# Tuning a minibinder against a radical SAM domain protein

Our target was a radical SAM domain protein from Planctomycetia: MSSIPSVVSPAMSTNSPAWARVARIVPRTRAEGPGLRFALWFQGCPFRCPGCCNPEMLTFRGGQLLSFEYVSDQLHQAAAPGDLEGITLLGGEPFAHAGPAADLAKLARDLGLTVMVFTGFTLEDLRDSFPSHPDRARLLAYVDLLVDGPYNRTCPEPPPPLGRRWIGSTNQRVHAFRGHPDVAADPRWREPNTLELRLDSHALTINGFPAPSAVGLWKRPTRSVKHE

We started from this 90-residue minibinder: MIELSKKERKKLKKLVKKVKENPDSEELIDELIEFVFELAKRYFKEEFGIELEELELGEDPPIRIIVDDIVLKLYKDNGKHRVEADIKKD

Backbone model:
Amino acid sequence: MSSIPSVVSPAMSTNSPAWARVARIVPRTRAEGPGLRFALWFQGCPFRCPGCCNPEMLTFRGGQLLSFEYVSDQLHQAAAPGDLEGITLLGGEPFAHAGPAADLAKLARDLGLTVMVFTGFTLEDLRDSFPSHPDRARLLAYVDLLVDGPYNRTCPEPPPPLGRRWIGSTNQRVHAFRGHPDVAADPRWREPNTLELRLDSHALTINGFPAPSAVGLWKRPTRSVKHE
Amino acid sequence: MIELSKKERKKLKKLVKKVKENPDSEELIDELIEFVFELAKRYFKEEFGIELEELELGEDPPIRIIVDDIVLKLYKDNGKHRVEADIKKD
């Protein structure tokens, strides 16, 4: 780990080697797992689930090639106020980027943050792959919450409290590790989902559940909006 | 992520100032919501190839719009769309 902190632009920094292709970062969101989270979406997925909620993240050629120093700085800045609960790794497929994902997960744990990961693999298939993919074993060792299984559009998760918050389809499972509370133990899993639209002076970012691509499936309402 | 044009950034800055100065103005809050939703329409077209004619406002799930220190919560209550505004925090 470099002893010299830097203000790092994306992958064009001359002092920082490329680390991973990243589709999106939302440094402080309440819409991607329990509490306030640093959410990072990796670019690239080996799966082609019908109705995938992040189709733009499937190609390994997209996104932005970032240095670990840049992403580390972003996490440190997000954590500085002291109210960040954890990180959430999504995408693409985080276990297709297991080395880089483990680097960030280790940093999160060093900062006292929990680690949540969404994966299209099942836990069983991940474990079976450890002999040929030791970085996956390293990543999983840092994980507090794993959501496993491919998105299946034929069995969508009902809205909370009937279904689980942050979950796309009923086939997906939530595994708690390292003594972390499971779905039954944490009532936040039964609270309403949210969709966050974040607009700063330069850009609009959208994240949350249901996935942004699913929002366009709803009927369009009237224009009237009441201020309460 | 959709980047704002120079014209859009100027309009946003002016509109945010007006909302902060008139936090109870439903018209100004609606104007800010419409600004954000027009950007969201472009986002869906560019990122997903989805053409949205109008967006559903806060039906399911609730929507949080975060602009500077303005937080708007949009949701549906008894068949009616509602907006809660918090200009200072959260």

The site centred on a target strand running from Asn193 to Leu199, which paired with the binder's first strand. The binder's N-terminal tail lay along target His202 to Leu204, while its second helix reached target Pro55, Ile206 and Pro212.

Every structure and binding effect here was computed, so each is a plausible prediction and none is a measurement. Each trial made one or more swaps in the best design so far, which we will call the template.

## 1. Positions 26, 35, 37 and 50

Swapping Glu26 to Ser, Phe35 to Leu and Phe37 to Leu in the second helix, with Ile50 to Leu just beyond it, gave a far poorer predicted binder. The phenylalanines had rested on target Leu199 and Leu197, and the smaller leucines reached neither. Residue 50 moved from target Ser213 to Leu217 and Arg220, while residue 26 stayed clear. Lost hydrophobic packing may have contributed, though no swap was tested alone.

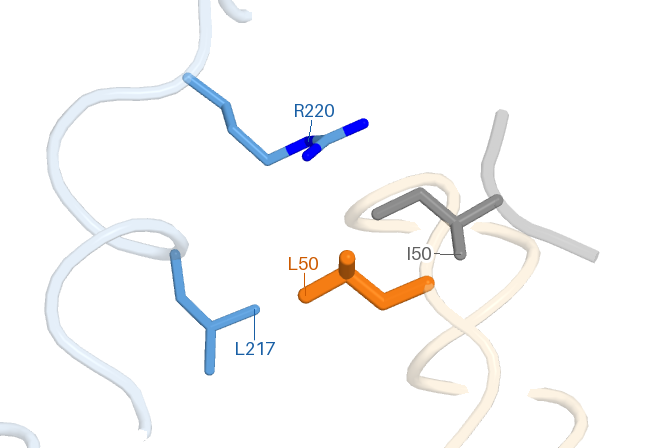
Ile50 to Leu near target Leu217 and Arg220, with the old binder overlaid on the new pose; in all close-ups, old side chains are gray, new ones orange and target residues blue. Here and below, any dashes link polar atoms that lie close in one sampled model; the discussion ignores those that don't recur across predictions.

## 2. Position 61

Pro61 to Phe, in the first strand, left predicted binding about level. The ring kept proline's contact with target Pro210 and added Asn193 to Leu195 and Val215 to Leu217. But the binder shifted and gave up contacts elsewhere, perhaps cancelling any gain.

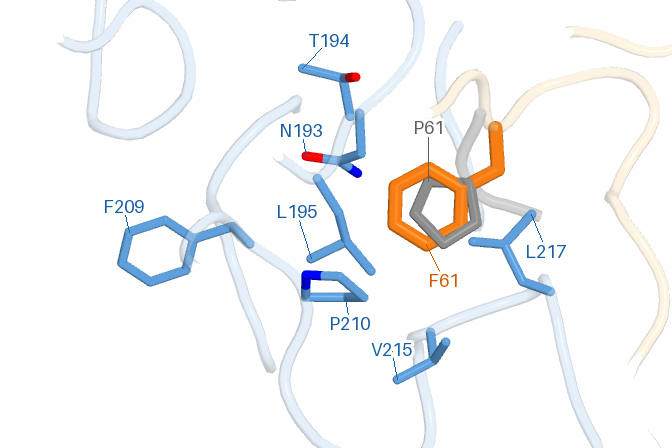
Pro61 to Phe, with target Asn193, Leu195, Pro210 and Leu217.

## 3. Position 60

With Asp60 to Leu, in the loop before that strand, the design was neither a better nor a poorer predicted binder. Both side chains lay against target Trp218, so this contact apparently gained little from becoming hydrophobic.

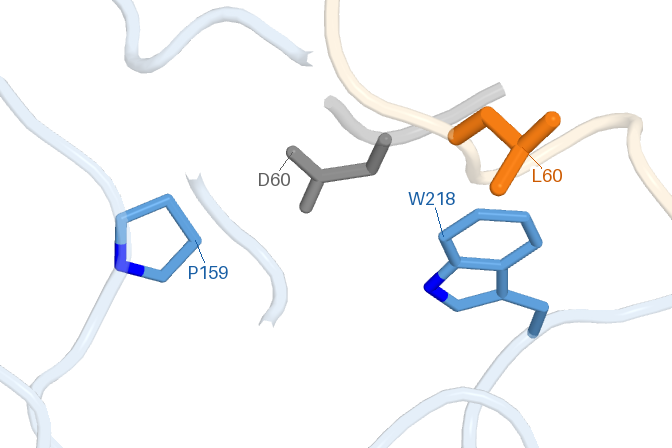
Asp60 to Leu, with target Pro159 and Trp218.

## 4. Position 48

Phe48 to Lys, at the end of the second helix, made a better predicted binder. Phenylalanine had packed against target Pro55, Pro212 and Ser213. Lysine kept Pro55, formed a salt bridge with target Glu56, and hydrogen-bonded to Asn54 and the backbone of Cys53.

Those polar partners probably suited an amine better than a ring, despite the like charge of target Arg24 nearby. This design became the template.

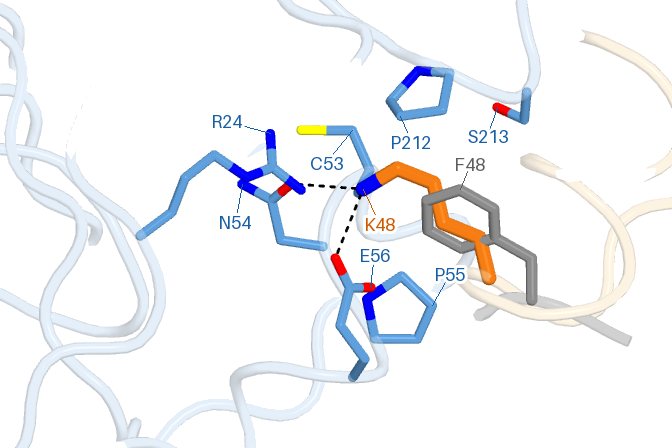
Phe48 to Lys, with target Arg24, Cys53, Asn54, Pro55 and Glu56.

## 5. Positions 57, 60, 62 and 76

Together, Leu57 to Ile, Asp60 to Glu, Pro62 to Asp and Lys76 to Arg yielded a comparable predicted binder. In the loop, Ile57 newly reached target Gly216, Leu217, Lys219 and Arg220, and Glu60 met target Pro159. Asp62 kept the backbone bond to target Leu195 and added one to Asn193, while residue 76 stayed away. The new contacts brought no net benefit, and the template stood.

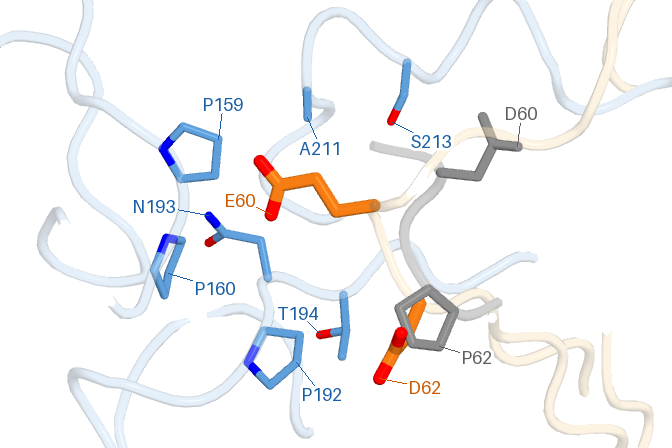
Asp60 to Glu and Pro62 to Asp, with target Pro159, Asn193 and Thr194.

## 6. Positions 37, 55, 66 and 80

A much poorer predicted binder came from Phe37 to Trp, Leu55 to Ile, Ile66 to Val and Lys80 to Met. In the first strand, Val66 kept its backbone bonds and its contact with target Arg198, but the shorter side chain lost Glu196. Trp37 found target Trp218, while Ile55 and Met80 only grazed the target. These modest changes hardly explained so large a drop.

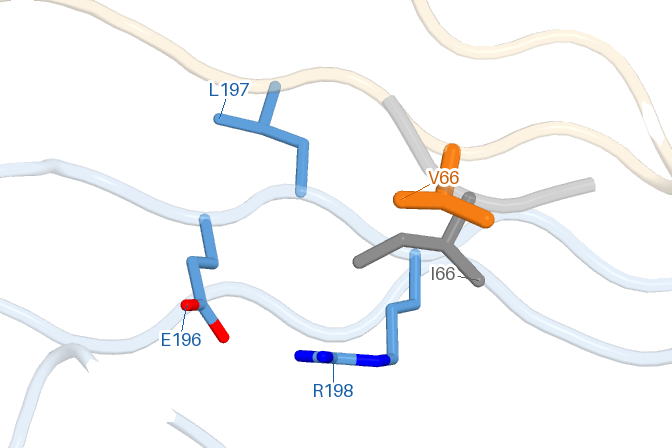
Ile66 to Val, with target Glu196, Leu197 and Arg198.

## 7. Positions 4, 47, 48 and 64

Next came Leu4 to Trp, Glu47 to Asn, Lys48 to Arg and Arg64 to Thr, and this design was also a far poorer predicted binder. In the tail, Trp4 lost target Leu204 and the backbone bond to His202. Arg48 retained the salt bridge to target Glu56 but dropped the bond to Asn54, and Thr64 gave up the salt bridge to target Glu196. These losses plausibly outweighed any relief from moving Glu47's charge away from target Glu56.

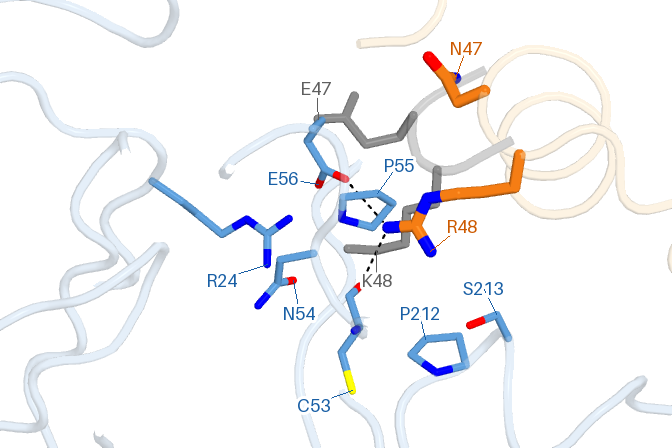
Lys48 to Arg and Glu47 to Asn, with target Cys53, Asn54, Pro55 and Glu56.

## 8. Position 75

Tyr75 to Glu, in the second strand, produced a poorer predicted binder. Neither residue held a steady contact with the target, so direct contacts offered no explanation. The pose shifted, and the tyrosine may have been supporting the binder's own fold.

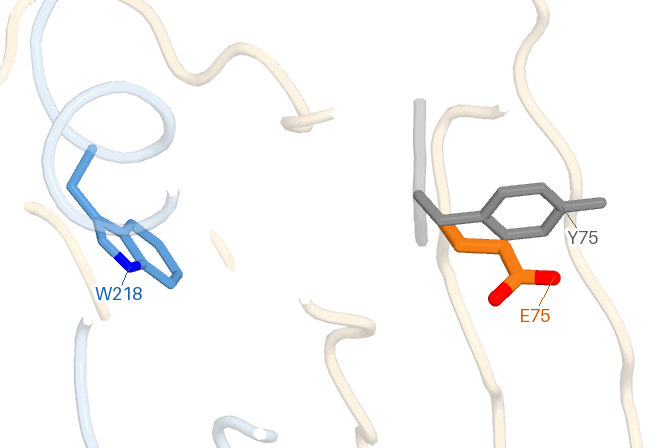
Tyr75 to Glu, with target Trp218.

## 9. Positions 16, 61, 62 and 66

The combination of Val16 to Ala, Pro61 to Phe, Pro62 to Asn and Ile66 to Leu was a better predicted binder. Asn62 added a backbone bond to target Asn193 and a hydrogen bond to Thr194. Unlike proline, asparagine has a backbone NH to offer a neighbouring strand. Phe61 kept target Asn193 and traded Leu195 and Phe209 for Pro210. Leu66 preserved isoleucine's contacts, and Ala16, in the first helix, made none.

Longer strand pairing is a tempting explanation, but Asp62 had made the same backbone bonds in trial 5 without a net gain. The credit stayed with the group, and all four swaps entered the template.

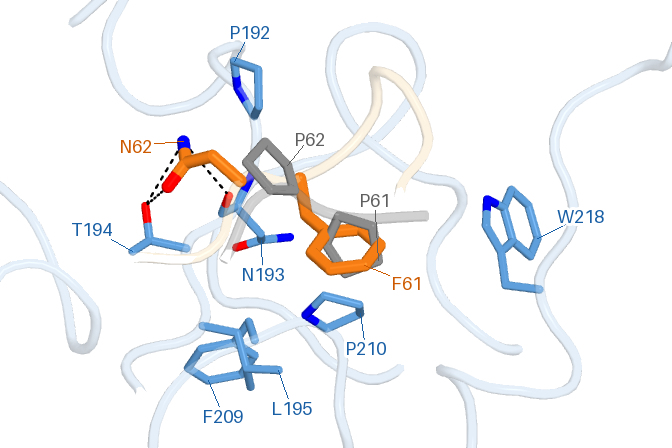
Pro61 to Phe and Pro62 to Asn, with target Asn193, Thr194, Leu195 and Pro210.

## 10. Positions 43, 55, 56 and 64

Changing the binder's Tyr43 to Trp, Leu55 to Tyr, Glu56 to Asp and Arg64 to Glu left a far poorer predicted binder. Tyr43, in the second helix, had hydrogen-bonded to target Arg24 and the Ile206 backbone; tryptophan merely packed on Ile206. Loop residues 55 and 56 made no steady contact.

Glu64 exchanged the salt bridge to target Glu196 for one to Arg198, and its backbone pairing slid two residues along. Charge reversal may have pulled the strand out of register.

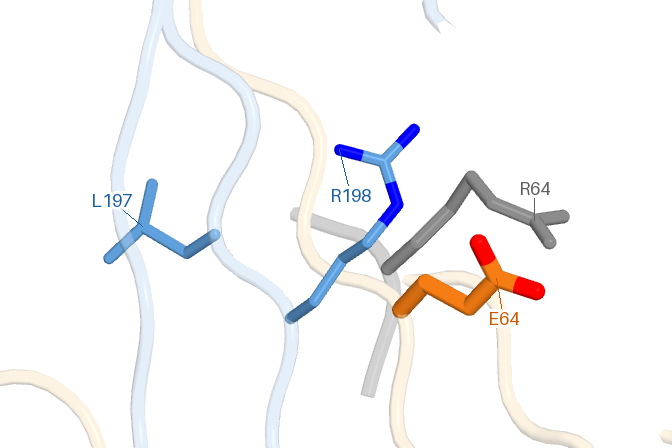
Arg64 to Glu near target Leu197 and Arg198, with the old binder overlaid on the new pose.

## 11. Position 3

Glu3 to Tyr, in the tail, gave an essentially equal predicted binder. Tyrosine kept the contact with target His202 and added Ala203, while packing on target Pro210 and Pro212 loosened elsewhere. This position seemed tolerant of different chemistry.

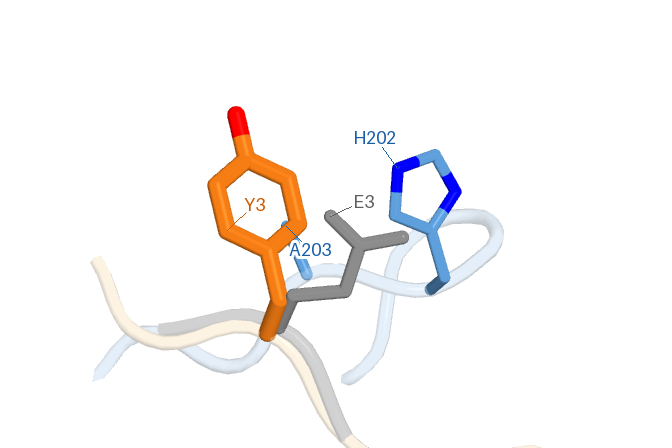
Glu3 to Tyr, with target His202 and Ala203.

## 12. Positions 37, 60, 66 and 84

The design carrying Phe37 to Tyr, Asp60 to Pro, Leu66 to Phe and Glu84 to Lys was a poorer predicted binder. Pro60 lost aspartate's contact with target Pro159 and its backbone bond to Asn193, possibly fraying the strand pairing. Phe66 matched leucine's contacts, Tyr37 reached target Trp218 and Lys219, and residue 84 stayed off the interface.

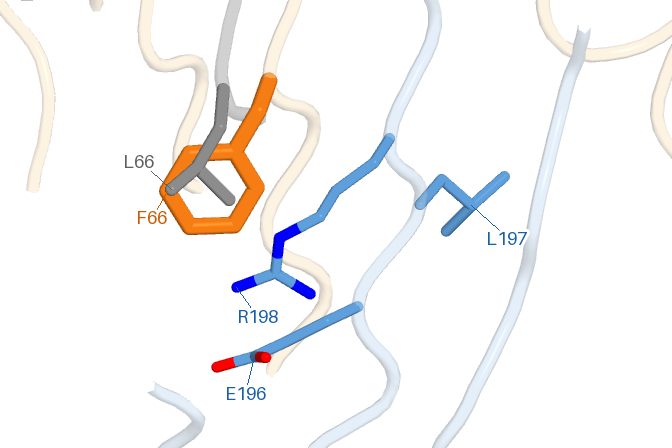
Leu66 to Phe, with target Glu196, Leu197 and Arg198.

## 13. Positions 4, 39, 56 and 76

Leu4 to Val, Leu39 to Phe, Glu56 to Val and Lys76 to Gln added up to a poorer predicted binder. Val4 kept its backbone bond but left target Leu199 and Leu204 for Ser201 to Ala203, perhaps being too short to span the two leucines. Phe39, in the second helix, touched both leucines, where Leu39 had met only Leu204. Val56 gained target Trp218, and residue 76 remained clear.

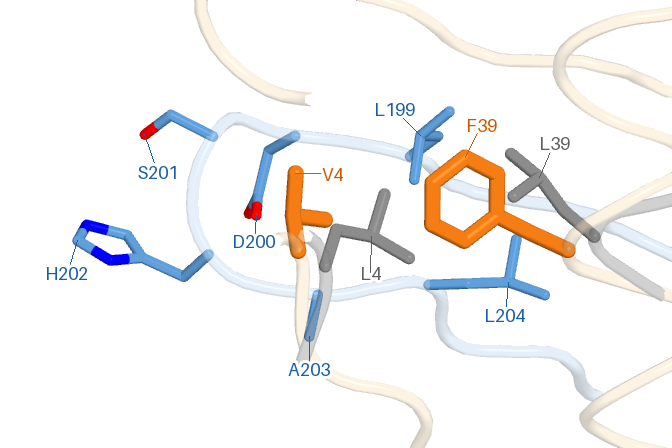
Leu4 to Val and Leu39 to Phe near target Leu199, His202 and Leu204, with the old binder overlaid on the new pose.

## 14. Positions 2, 43, 59 and 67

With Ile2 to Leu, Tyr43 to Asp, Glu59 to Tyr and Val67 to Ala, we got a much poorer predicted binder. Leu2 and Ala67 held on to target Leu204 and Leu199 respectively, and residue 59 lost only a glancing contact. Asp43 still touched target Ile206 but lost Thr205 and both of tyrosine's hydrogen bonds, making it the likeliest cause.

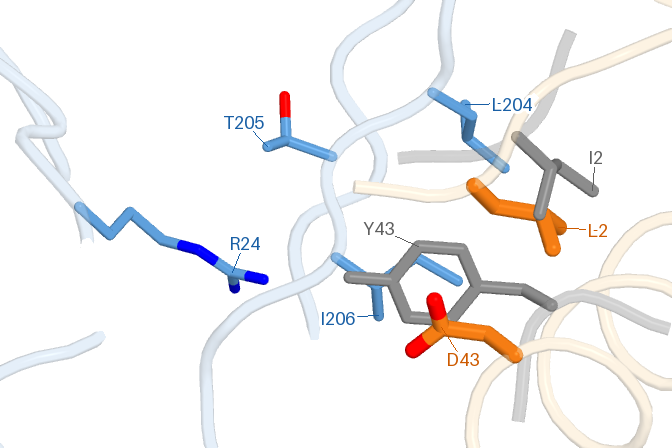
Tyr43 to Asp and Ile2 to Leu, with target Arg24, Leu204, Thr205 and Ile206.

## 15. Position 54

Glu54 to Leu, in the loop after the second helix, was a poorer predicted binder. Glutamate had formed a salt bridge with target Lys219, whereas leucine only brushed Trp218 and Arg220 as the pose shifted. That basic stretch appeared to favor an acidic partner.

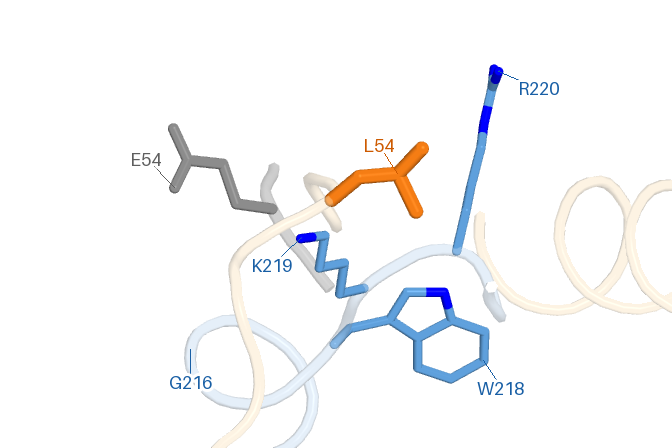
Glu54 to Leu, with target Trp218, Lys219 and Arg220.

## What this target wants

The best design came from trial 9: MIELSKKERKKLKKLAKKVKENPDSEELIDELIEFVFELAKRYFKEEKGIELEELELGEDFNIRILVDDIVLKLYKDNGKHRVEADIKKD

It carried Val16 to Ala, Phe48 to Lys, Pro61 to Phe, Pro62 to Asn and Ile66 to Leu. It was a far better predicted binder than the start, with a confidently modelled interface.

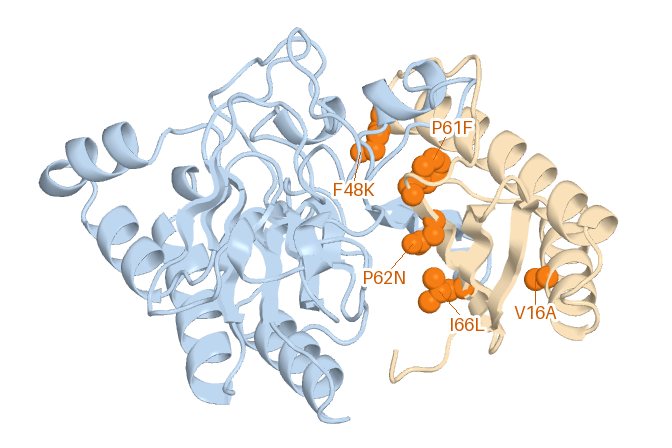
The final complex, with the target pale blue, the binder pale orange and side chains that differ from the start as orange spheres.

The clearest lessons came from single swaps. The predictions favored lysine at binder position 48, facing target Cys53 to Glu56, and glutamate at 54, facing target Lys219. Hydrophobic residues did worse at both. They also favored keeping binder Tyr75, although it made no steady contact.

Grouped swaps gave softer evidence. The predictions favored a binder strand paired with target Asn193 to Leu199, with polar Asn62 by target Thr194, positive Arg64 by Glu196, and a sizeable hydrophobic residue at 66. On either side, they favored binder Leu4 spanning target Leu199 and Leu204, and Tyr43 bonding to target Arg24 and Ile206.

On these predictions, the things to avoid were proline at binder positions 60 and 62, removing the positive charge at 64, and replacing Leu4 or Tyr43. Extra contact alone, as at positions 3 and 61, earned no predicted gain.